Side-chain swaps in a minibinder against a TrmH family RNA methyltransferase

The target, from Candidatus Saccharibacteria: MDSKKGKAVAREIHLILHNIRSILNVGAILRTAEGLGAERVIFSGYTPTPLPVSKELPHIAENITAKIHKTALGAEAYLNLAATDNIIQILEDYHAEGFQLVGLENNFNDPRLIQINSPNFQKQIGQKIVLILGEEVEGISDELKALCDRFVEIPMVGRKESFNVSVATGMILYELKCYNIENRS

The starting 89-residue minibinder: NLEYKSPEEALQYIDFYPYLFDELQDDDDFDDPDFNLSDEQLDELIQYTKEQFESFNTDDEEDNEKYEKAMEKLKEKVEKYKEKKKKKQ

In silico complex, binder last:
Amino acid sequence: MDSKKGKAVAREIHLILHNIRSILNVGAILRTAEGLGAERVIFSGYTPTPLPVSKELPHIAENITAKIHKTALGAEAYLNLAATDNIIQILEDYHAEGFQLVGLENNFNDPRLIQINSPNFQKQIGQKIVLILGEEVEGISDELKALCDRFVEIPMVGRKESFNVSVATGMILYELKCYNIENRS
Amino acid sequence: NLEYKSPEEALQYIDFYPYLFDELQDDDDFDDPDFNLSDEQLDELIQYTKEQFESFNTDDEEDNEKYEKAMEKLKEKVEKYKEKKKKKQ
Repeated sequence: MDSKKGKAVAREIHLILHNIRSILNVGAILRTAEGLGAERVIFSGYTPTPLPVSKELPHIAENITAKIHKTALGAEAYLNLAATDNIIQILEDYHAEGFQLVGLENNFNDPRLIQINSPNFQKQIGQKIVLILGEEVEGISDELKALCDRFVEIPMVGRKESFNVSVATGMILYELKCYNIENRS
Repeated sequence: NLEYKSPEEALQYIDFYPYLFDELQDDDDFDDPDFNLSDEQLDELIQYTKEQFESFNTDDEEDNEKYEKAMEKLKEKVEKYKEKKKKKQ
């Protein structure tokens, strides 16, 4: 009955999927973004992009749309989807609108990096953010990293270097959207 | 229609498409008619990417070499996809 305590923590989170390679990862991210209440999802670069926002050749876009639907299971229909052909400009526009630009990275030696289990994590992430996801292997380019205000990381305790991007996105979105106000107030 | 802003962006897409086809034609999806592209549609993709890159008229030898390699890989992947479809028909 009293599950409304988290309502006072209303982060606005927009996702940018920049050069994600895998249709399966895109579908999983969309399902997760819908479930956790991301306000907008923006496709950038060669990220497999569904209709109607895709600018791919129509038959390629139709195939991508169908495959995304198999993994997103219709969640894509409830999201605010957009595409950009100029990621630098859209990031600059978000910055001018007061959004904090936050990259998802790991193994990145940089003072802007904060781990999700850090006691200061919630204080260092703003109430309006853009979460930027990069290519599964190469991550976010140095040019885009230069524009980011922060980077978030999930610490790895096993032998692998990183989580699958859709899994990492889910963990980060959950921590930011479902912030437990009782533990942080 | 997708319009590339630079030869570099066009190369990123041409390098990407072979991976896209690998995912579209993995064994679980290959027999699903929703994922079949006609030979004509595949040839249209090759022609479209070629025209988009060539529209820049770049003199950069490194970009042109990358283009030739990426286009050869894309054509090989498309031919393998066409051959796989014929065996299933």

The site on the methyltransferase took in Arg21 to Leu24, a loop around Tyr46, a loop and helix running from Lys55 to Lys70, and Asp85. The binder met it with its N-terminal loop, its first two helices and the loop between them. All structures and binding changes described here were computational predictions, not experimental observations.

The first mutant, D32E/L45R/Y48F, scored far below the starting design. Binder Leu45 and Tyr48, in helix 2, had rested against target Leu57, while loop residue Asp32 had no stable partner. The mutant could not be placed reliably. A charged arginine beside that leucine was a plausible cause, though the swaps were not separated.

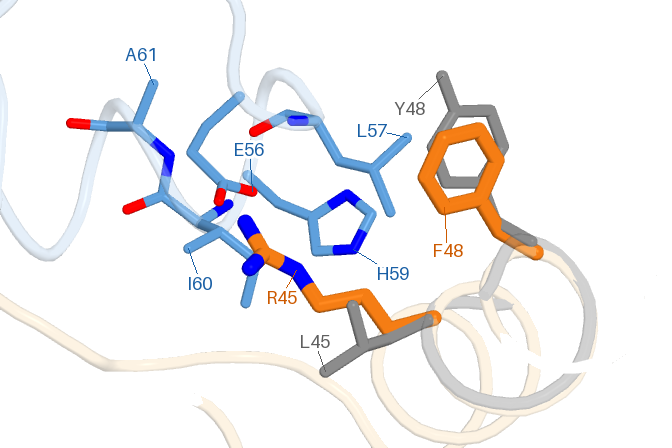
L45R/Y48F overlaid on the earlier pose near target Leu57, His59 and Ile60, with old side chains gray, new ones orange and target residues blue. Here and below, any dashes link polar atoms that lie close in one sampled model; a bond that most other predictions lack is treated as absent in the text.

With F16M, the modelled interaction got much weaker. In binder helix 1, Phe16 had packed against target Arg21, Tyr46 and Pro48, and methionine left no dependable pose. This patch probably favored a flat, rigid ring over a flexible hydrophobic chain.

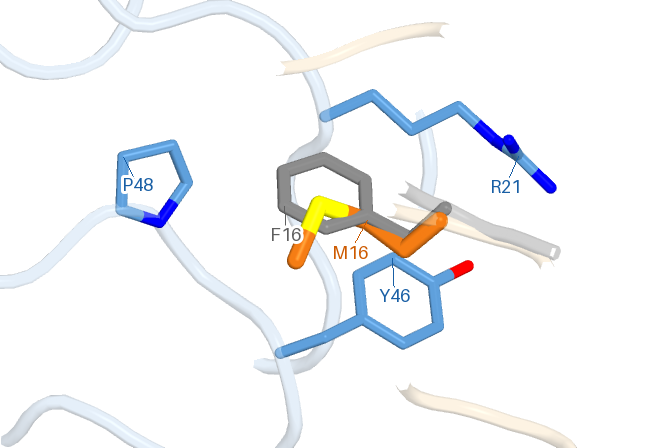
F16M beside target Arg21, Tyr46 and Pro48.

L24Q was a far poorer predicted binder. The binder's Leu24, further along helix 1, had touched target Ile23 and Asn63. With glutamine the binding geometry became uncertain, perhaps because a polar amide was a poor neighbor for the isoleucine.

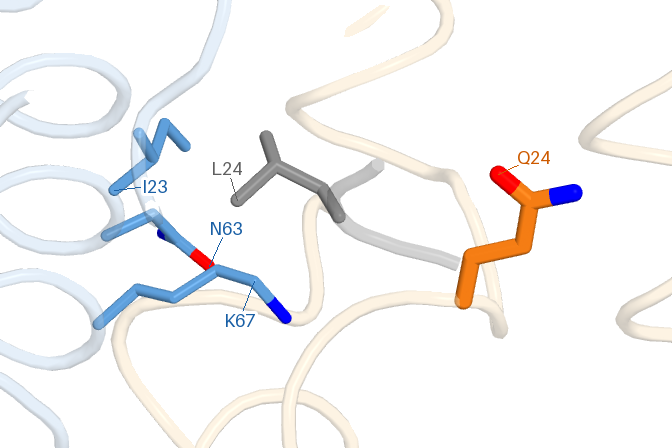
L24Q laid onto the earlier pose, with target Ile23, Asn63 and Lys67.

For Y17F/F35Y, the predicted effect was strongly negative, and no convincing complex emerged. Binder Tyr17 in helix 1 had hydrogen-bonded to target Glu56, and binder loop residue Phe35 had lain against target Ala66, Lys67 and Lys70. Phenylalanine at 17 lacked the hydroxyl for that bond, a possible explanation that this pair could not isolate.

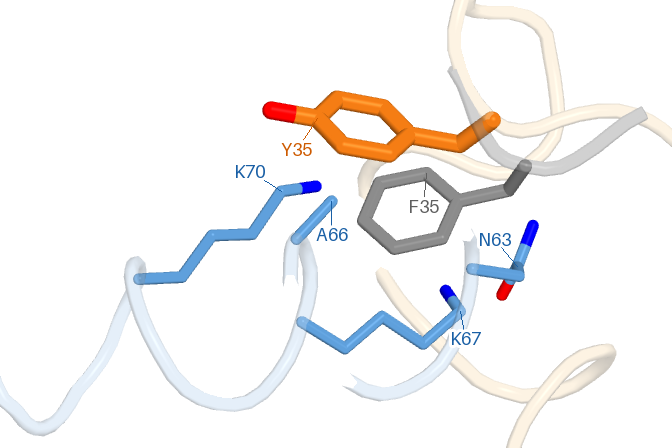
F35Y among target Asn63, Ala66, Lys67 and Lys70.

The modelled interface deteriorated sharply with K5L/D26E. Binder Lys5 had held target Asp85 through a salt bridge and a hydrogen bond to its backbone, while Asp26 in binder helix 1 had paired with target Lys67. Leucine removed a charge and glutamate only extended one, so K5L looked more suspect, but there was no trustworthy pose to check.

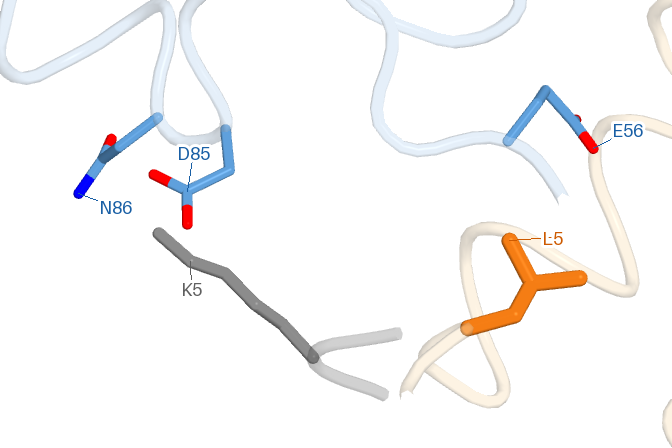
K5L superimposed on the earlier pose, near target Glu56, Asp85 and Asn86.

Y19W/E44L scored below the starting design, still the running best. Tryptophan in helix 1 leaned on target Arg21 as tyrosine had, and position 44 in helix 2 made no lasting contact either way. The binder shifted, however: its Asp27 gained a salt bridge to target Lys70, its Leu2 lost a backbone hydrogen bond to target Lys55, and its Lys5 stopped packing against target Asp85. The bulkier ring may have prompted the move.

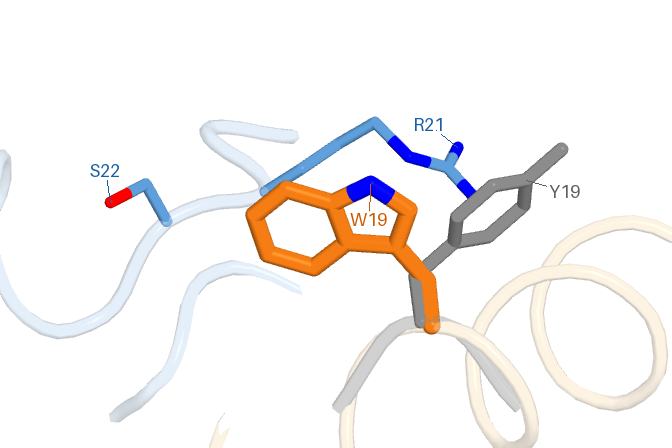
Y19W next to target Arg21 and Ser22.

N1M/L20F/F35Y scored above the starting design and became the running best. Binder Met1 lay against target Leu57 and Pro58, which asparagine had only grazed. Phe20 in helix 1 kept leucine's contacts with target Ile23 and Ile64 and also reached Ile60. Binder Tyr35 retained the old ring's packing, and its backbone hydrogen-bonded to target Asn63. Elsewhere, binder Tyr19 gained a hydrogen bond to target Arg21, and binder Leu24 left target Ile23. Fuller hydrophobic coverage probably helped, though no single swap could be credited. The presence of F35Y here also pointed to Y17F as the earlier problem.

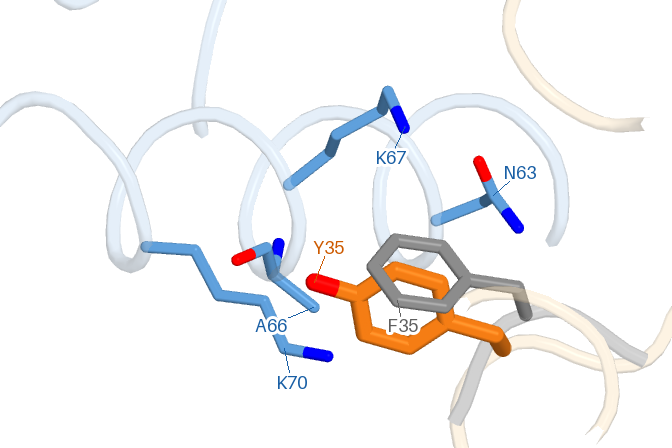
F35Y with target Asn63, Ala66, Lys67 and Lys70.

Y17N/Y19W made the modelled interaction much weaker, leaving the binder without a well-defined placement. Both binder tyrosines had combined packing with a hydrogen bond, Tyr17 to target Glu56 and Tyr19 to target Arg21. Asparagine was probably too short to stand in, and tryptophan had no hydroxyl to offer.

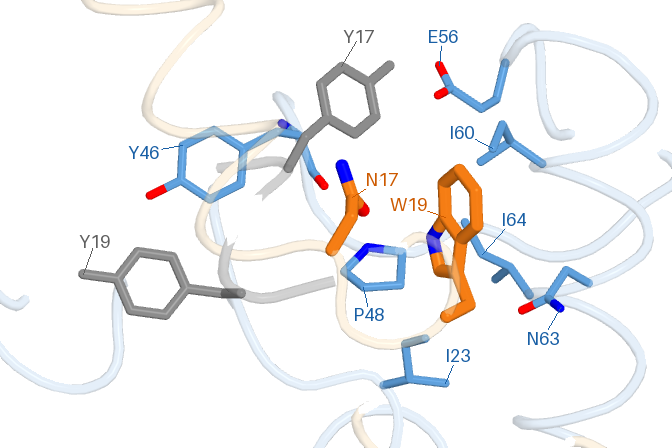
Y17N/Y19W on the earlier pose, with target residues including Ile23, Tyr46, Glu56 and Ile60.

The predicted effect of N36Q was positive, and it was carried forward. Neither amide at this binder loop position engaged the target steadily, and the neighboring Tyr35 lost its packing against target Lys70. The contacts did not explain the gain.

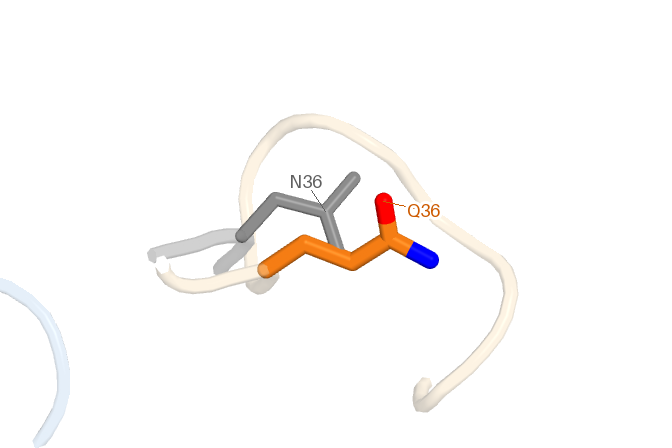
N36Q, with no target residue near enough to draw.

L2R/Q12E/L24S fell far below the running best and gave no reliable pose. Binder Leu2 had packed and paired backbones with target Lys55, binder Gln12 had touched target Tyr46, and binder Leu24 had by now settled against target Asn63 and Lys67. Serine at 24 echoed the earlier polar swap there, but either new charge could have contributed.

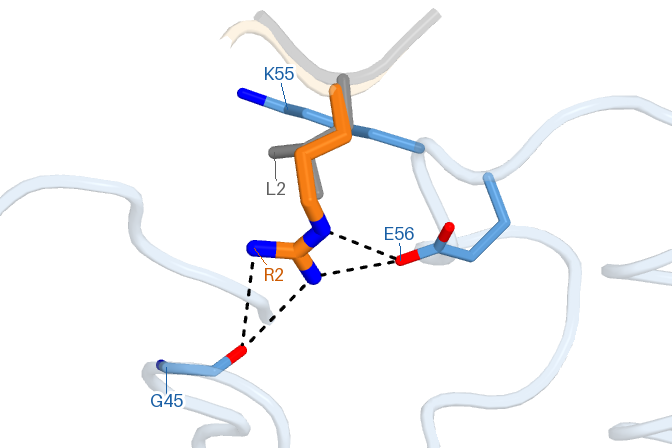
L2R near target Gly45, Lys55 and Glu56.

Q12E/Y13M was a poorer predicted binder. In helix 1, Glu12 only brushed target Asn19 and Tyr46, whereas glutamine had packed against the latter. Binder Met13 still touched that tyrosine but lost the hydrogen bond from Tyr13 to the backbone of target Gly45. Those losses apparently outweighed renewed contact between binder Tyr35 and target Lys70.

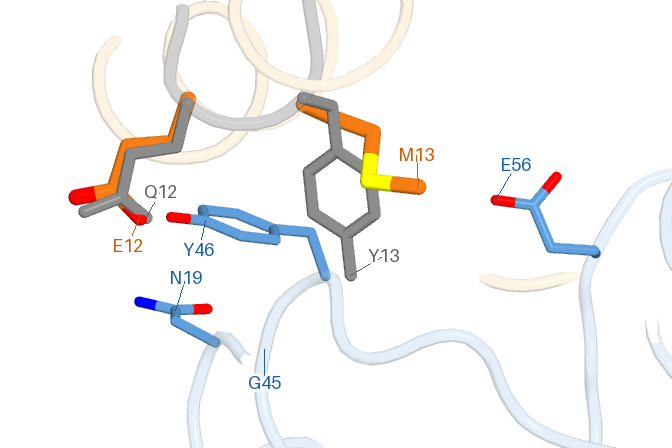
Q12E/Y13M beside target Asn19, Gly45, Tyr46 and Glu56.

With K5E/L37E/Q41R, the modelled interface deteriorated badly, and the new contacts could not be assigned. Glu5 put a like charge where lysine had paired with target Asp85. Glu37 replaced a loop leucine that had covered target His59 and Ile60, and Arg41 replaced a helix 2 glutamine hydrogen-bonded to that histidine. Any of these could have been costly.

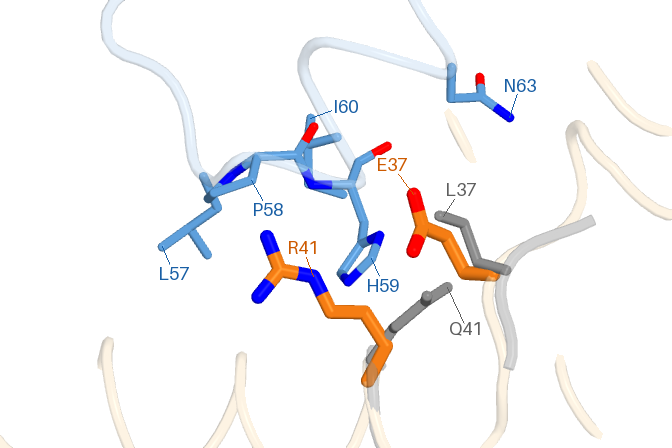
L37E/Q41R overlaid on the earlier pose, near target Leu57, His59, Ile60 and Asn63.

L2R alone scored far below the running best. Arginine preserved the backbone hydrogen bond and packing with target Lys55 and added a salt bridge to target Glu56. Meanwhile, binder Lys5 lost its hydrogen bond to the backbone of target Asp85, and binder Asp29 lost its salt bridge to target Lys67. In this background, the new ion pair seemed to come at the expense of contacts elsewhere.

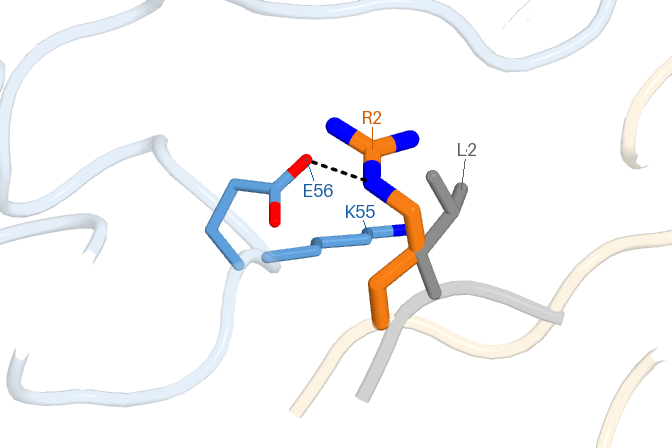
L2R with target Lys55 and Glu56.

The modelled interface improved with Q25I/D28P, which became the running best. Neither position, 25 in helix 1 or 28 in the following loop, held a steady target contact before or after. Binder Tyr35 regained target Lys70, while binder Asp29 lost its bridge to target Lys67. Proline may have stiffened the loop in a useful shape, but the contacts did not settle the cause.

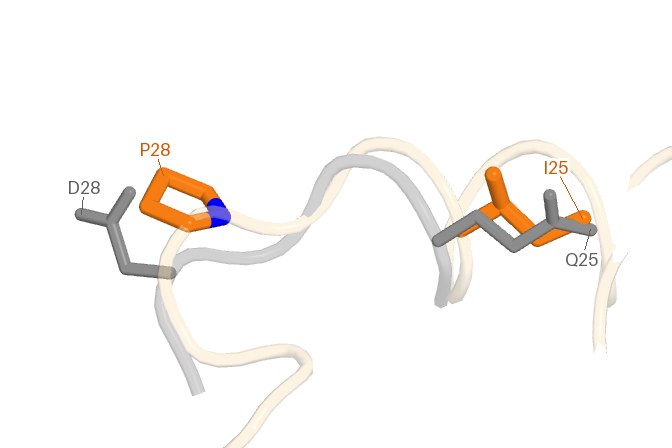
Q25I/D28P, with no target residue within drawing distance.

L2R/Y48F/K75Q scored about level with the running best and was not kept. Binder Arg2 held on to target Lys55 and formed a salt bridge with target Asp85, while binder Met1 slipped off target Pro58. Binder Phe48 covered target Leu57 as tyrosine had, and position 75 in helix 3 had no stable partner. The hydroxyl at 48 thus looked dispensable here, adding to the suspicion of L45R in the first mutant.

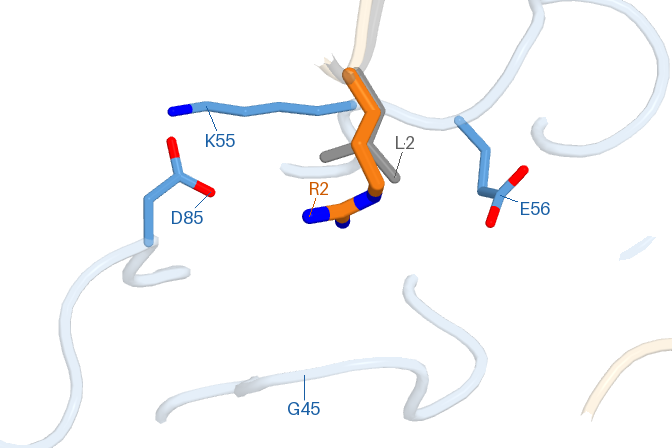
L2R among target Gly45, Lys55, Glu56 and Asp85.

L2R by itself, on this newer running best, left predicted binding essentially unchanged and was not carried forward. Arginine again kept the target Lys55 contacts and paired with target Asp85. Before Q25I/D28P it had paired with target Glu56 and fared far worse, so its effect appeared to depend on the rest of the binder.

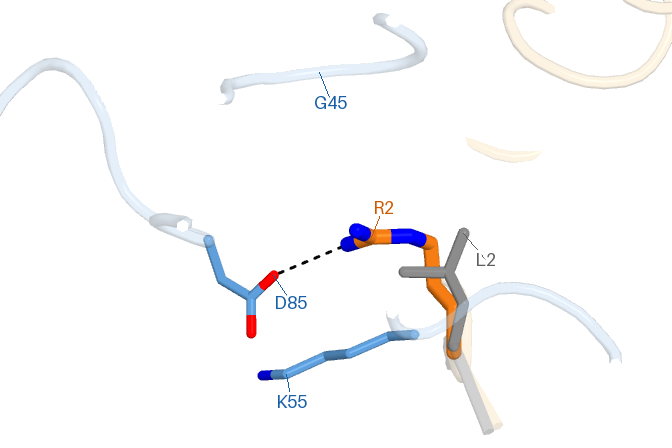
L2R alongside target Gly45, Lys55 and Asp85.

E23A/L37F had a large negative predicted effect. Glu23 in binder helix 1 had hydrogen-bonded to target Ser22 and the backbone of target Ile23 and Leu24, at the start of a helix, where free amide groups typically suit a carboxylate. Alanine kept none of this. Binder Phe37 retained target His59 and Ile60 and added Asn63, but binder Leu24 lost that asparagine and binder Met1 lost target Pro58. Removing the glutamate was the likelier cause, although crowding by Phe37 remained possible.

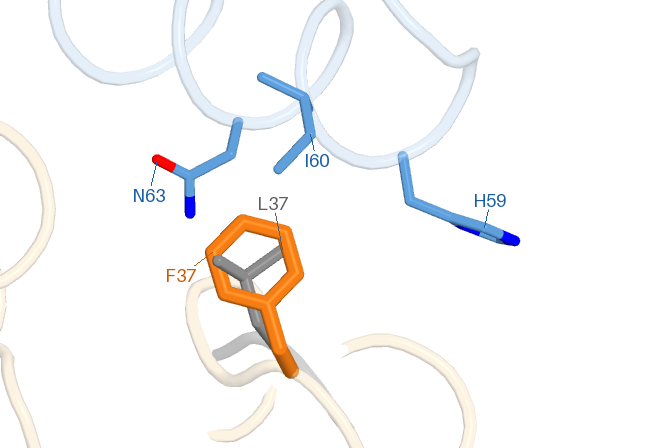
L37F beside target His59, Ile60 and Asn63.

Y17H/Y48F/E83Q was a much poorer predicted binder, with no credible pose. Binder Glu83 in helix 3 had made no persistent contact, and Y48F had already appeared compatible with target Leu57. That left Y17H as the main suspect, since the shorter histidine might not reach target Glu56 as tyrosine had.

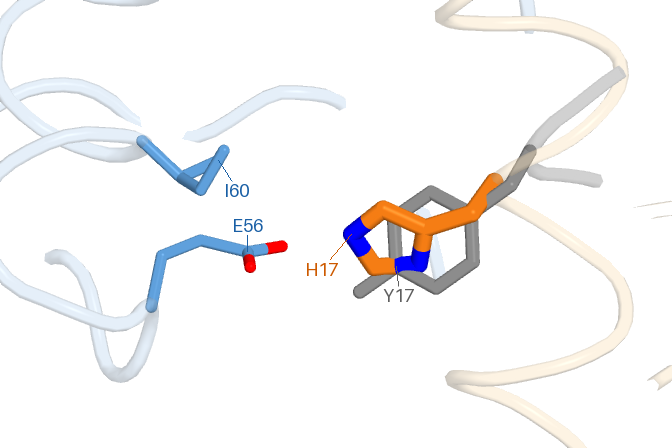
Y17H near target Glu56 and Ile60.

The best design overall carried N1M/L20F/Q25I/D28P/F35Y/N36Q and scored far above the start, with a confidently predicted interface.

Its sequence: MLEYKSPEEALQYIDFYPYFFDELIDDPDFDDPDYQLSDEQLDELIQYTKEQFESFNTDDEEDNEKYEKAMEKLKEKVEKYKEKKKKKQ

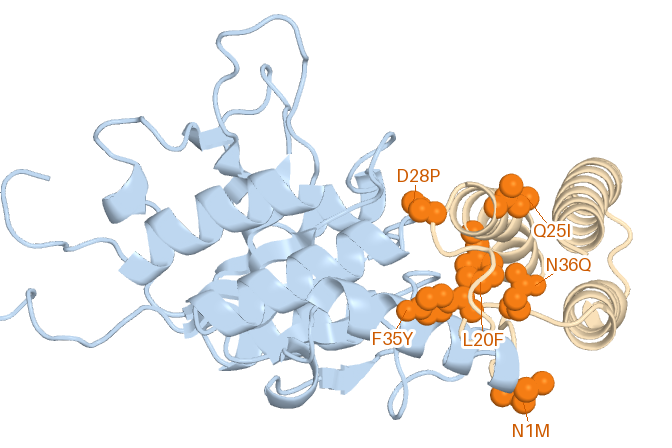
The whole final complex, with the target pale blue, the binder pale orange and side chains that differ from the start as orange spheres.

Against this target, the predictions favored an aromatic face on binder helix 1: Phe16 against target Arg21, Tyr46 and Pro48, and Phe20 against target Ile23, Ile60 and Ile64. Around these, tyrosines at 13, 17 and 19 combined packing with hydrogen bonds to target Gly45, Glu56 and Arg21, respectively. The same helix did best with glutamate at 23, facing the target's Ser22 to Leu24, and leucine at 24. Single swaps supported binder Phe16 and Leu24, while the other preferences were inferred from combinations.

At the edges, the predictions favored hydrophobic side chains at binder positions 1, 37, 45 and 48 over the target's Leu57 to Ile60 stretch, Gln41 by target His59, and Lys5 by target Asp85. An aromatic ring at 35 and acidic loop residues complemented target Lys67 and Lys70. Swaps without steady target contacts also helped, as N36Q and Q25I/D28P showed. The changes to avoid, by these predictions, were losing the ring at 16, making 24 polar, and probably replacing the hydrogen-bonding residues of helix 1, removing the positive charge at 5 or putting charges at 37 or 45. An extra salt bridge from position 2 brought no predicted gain.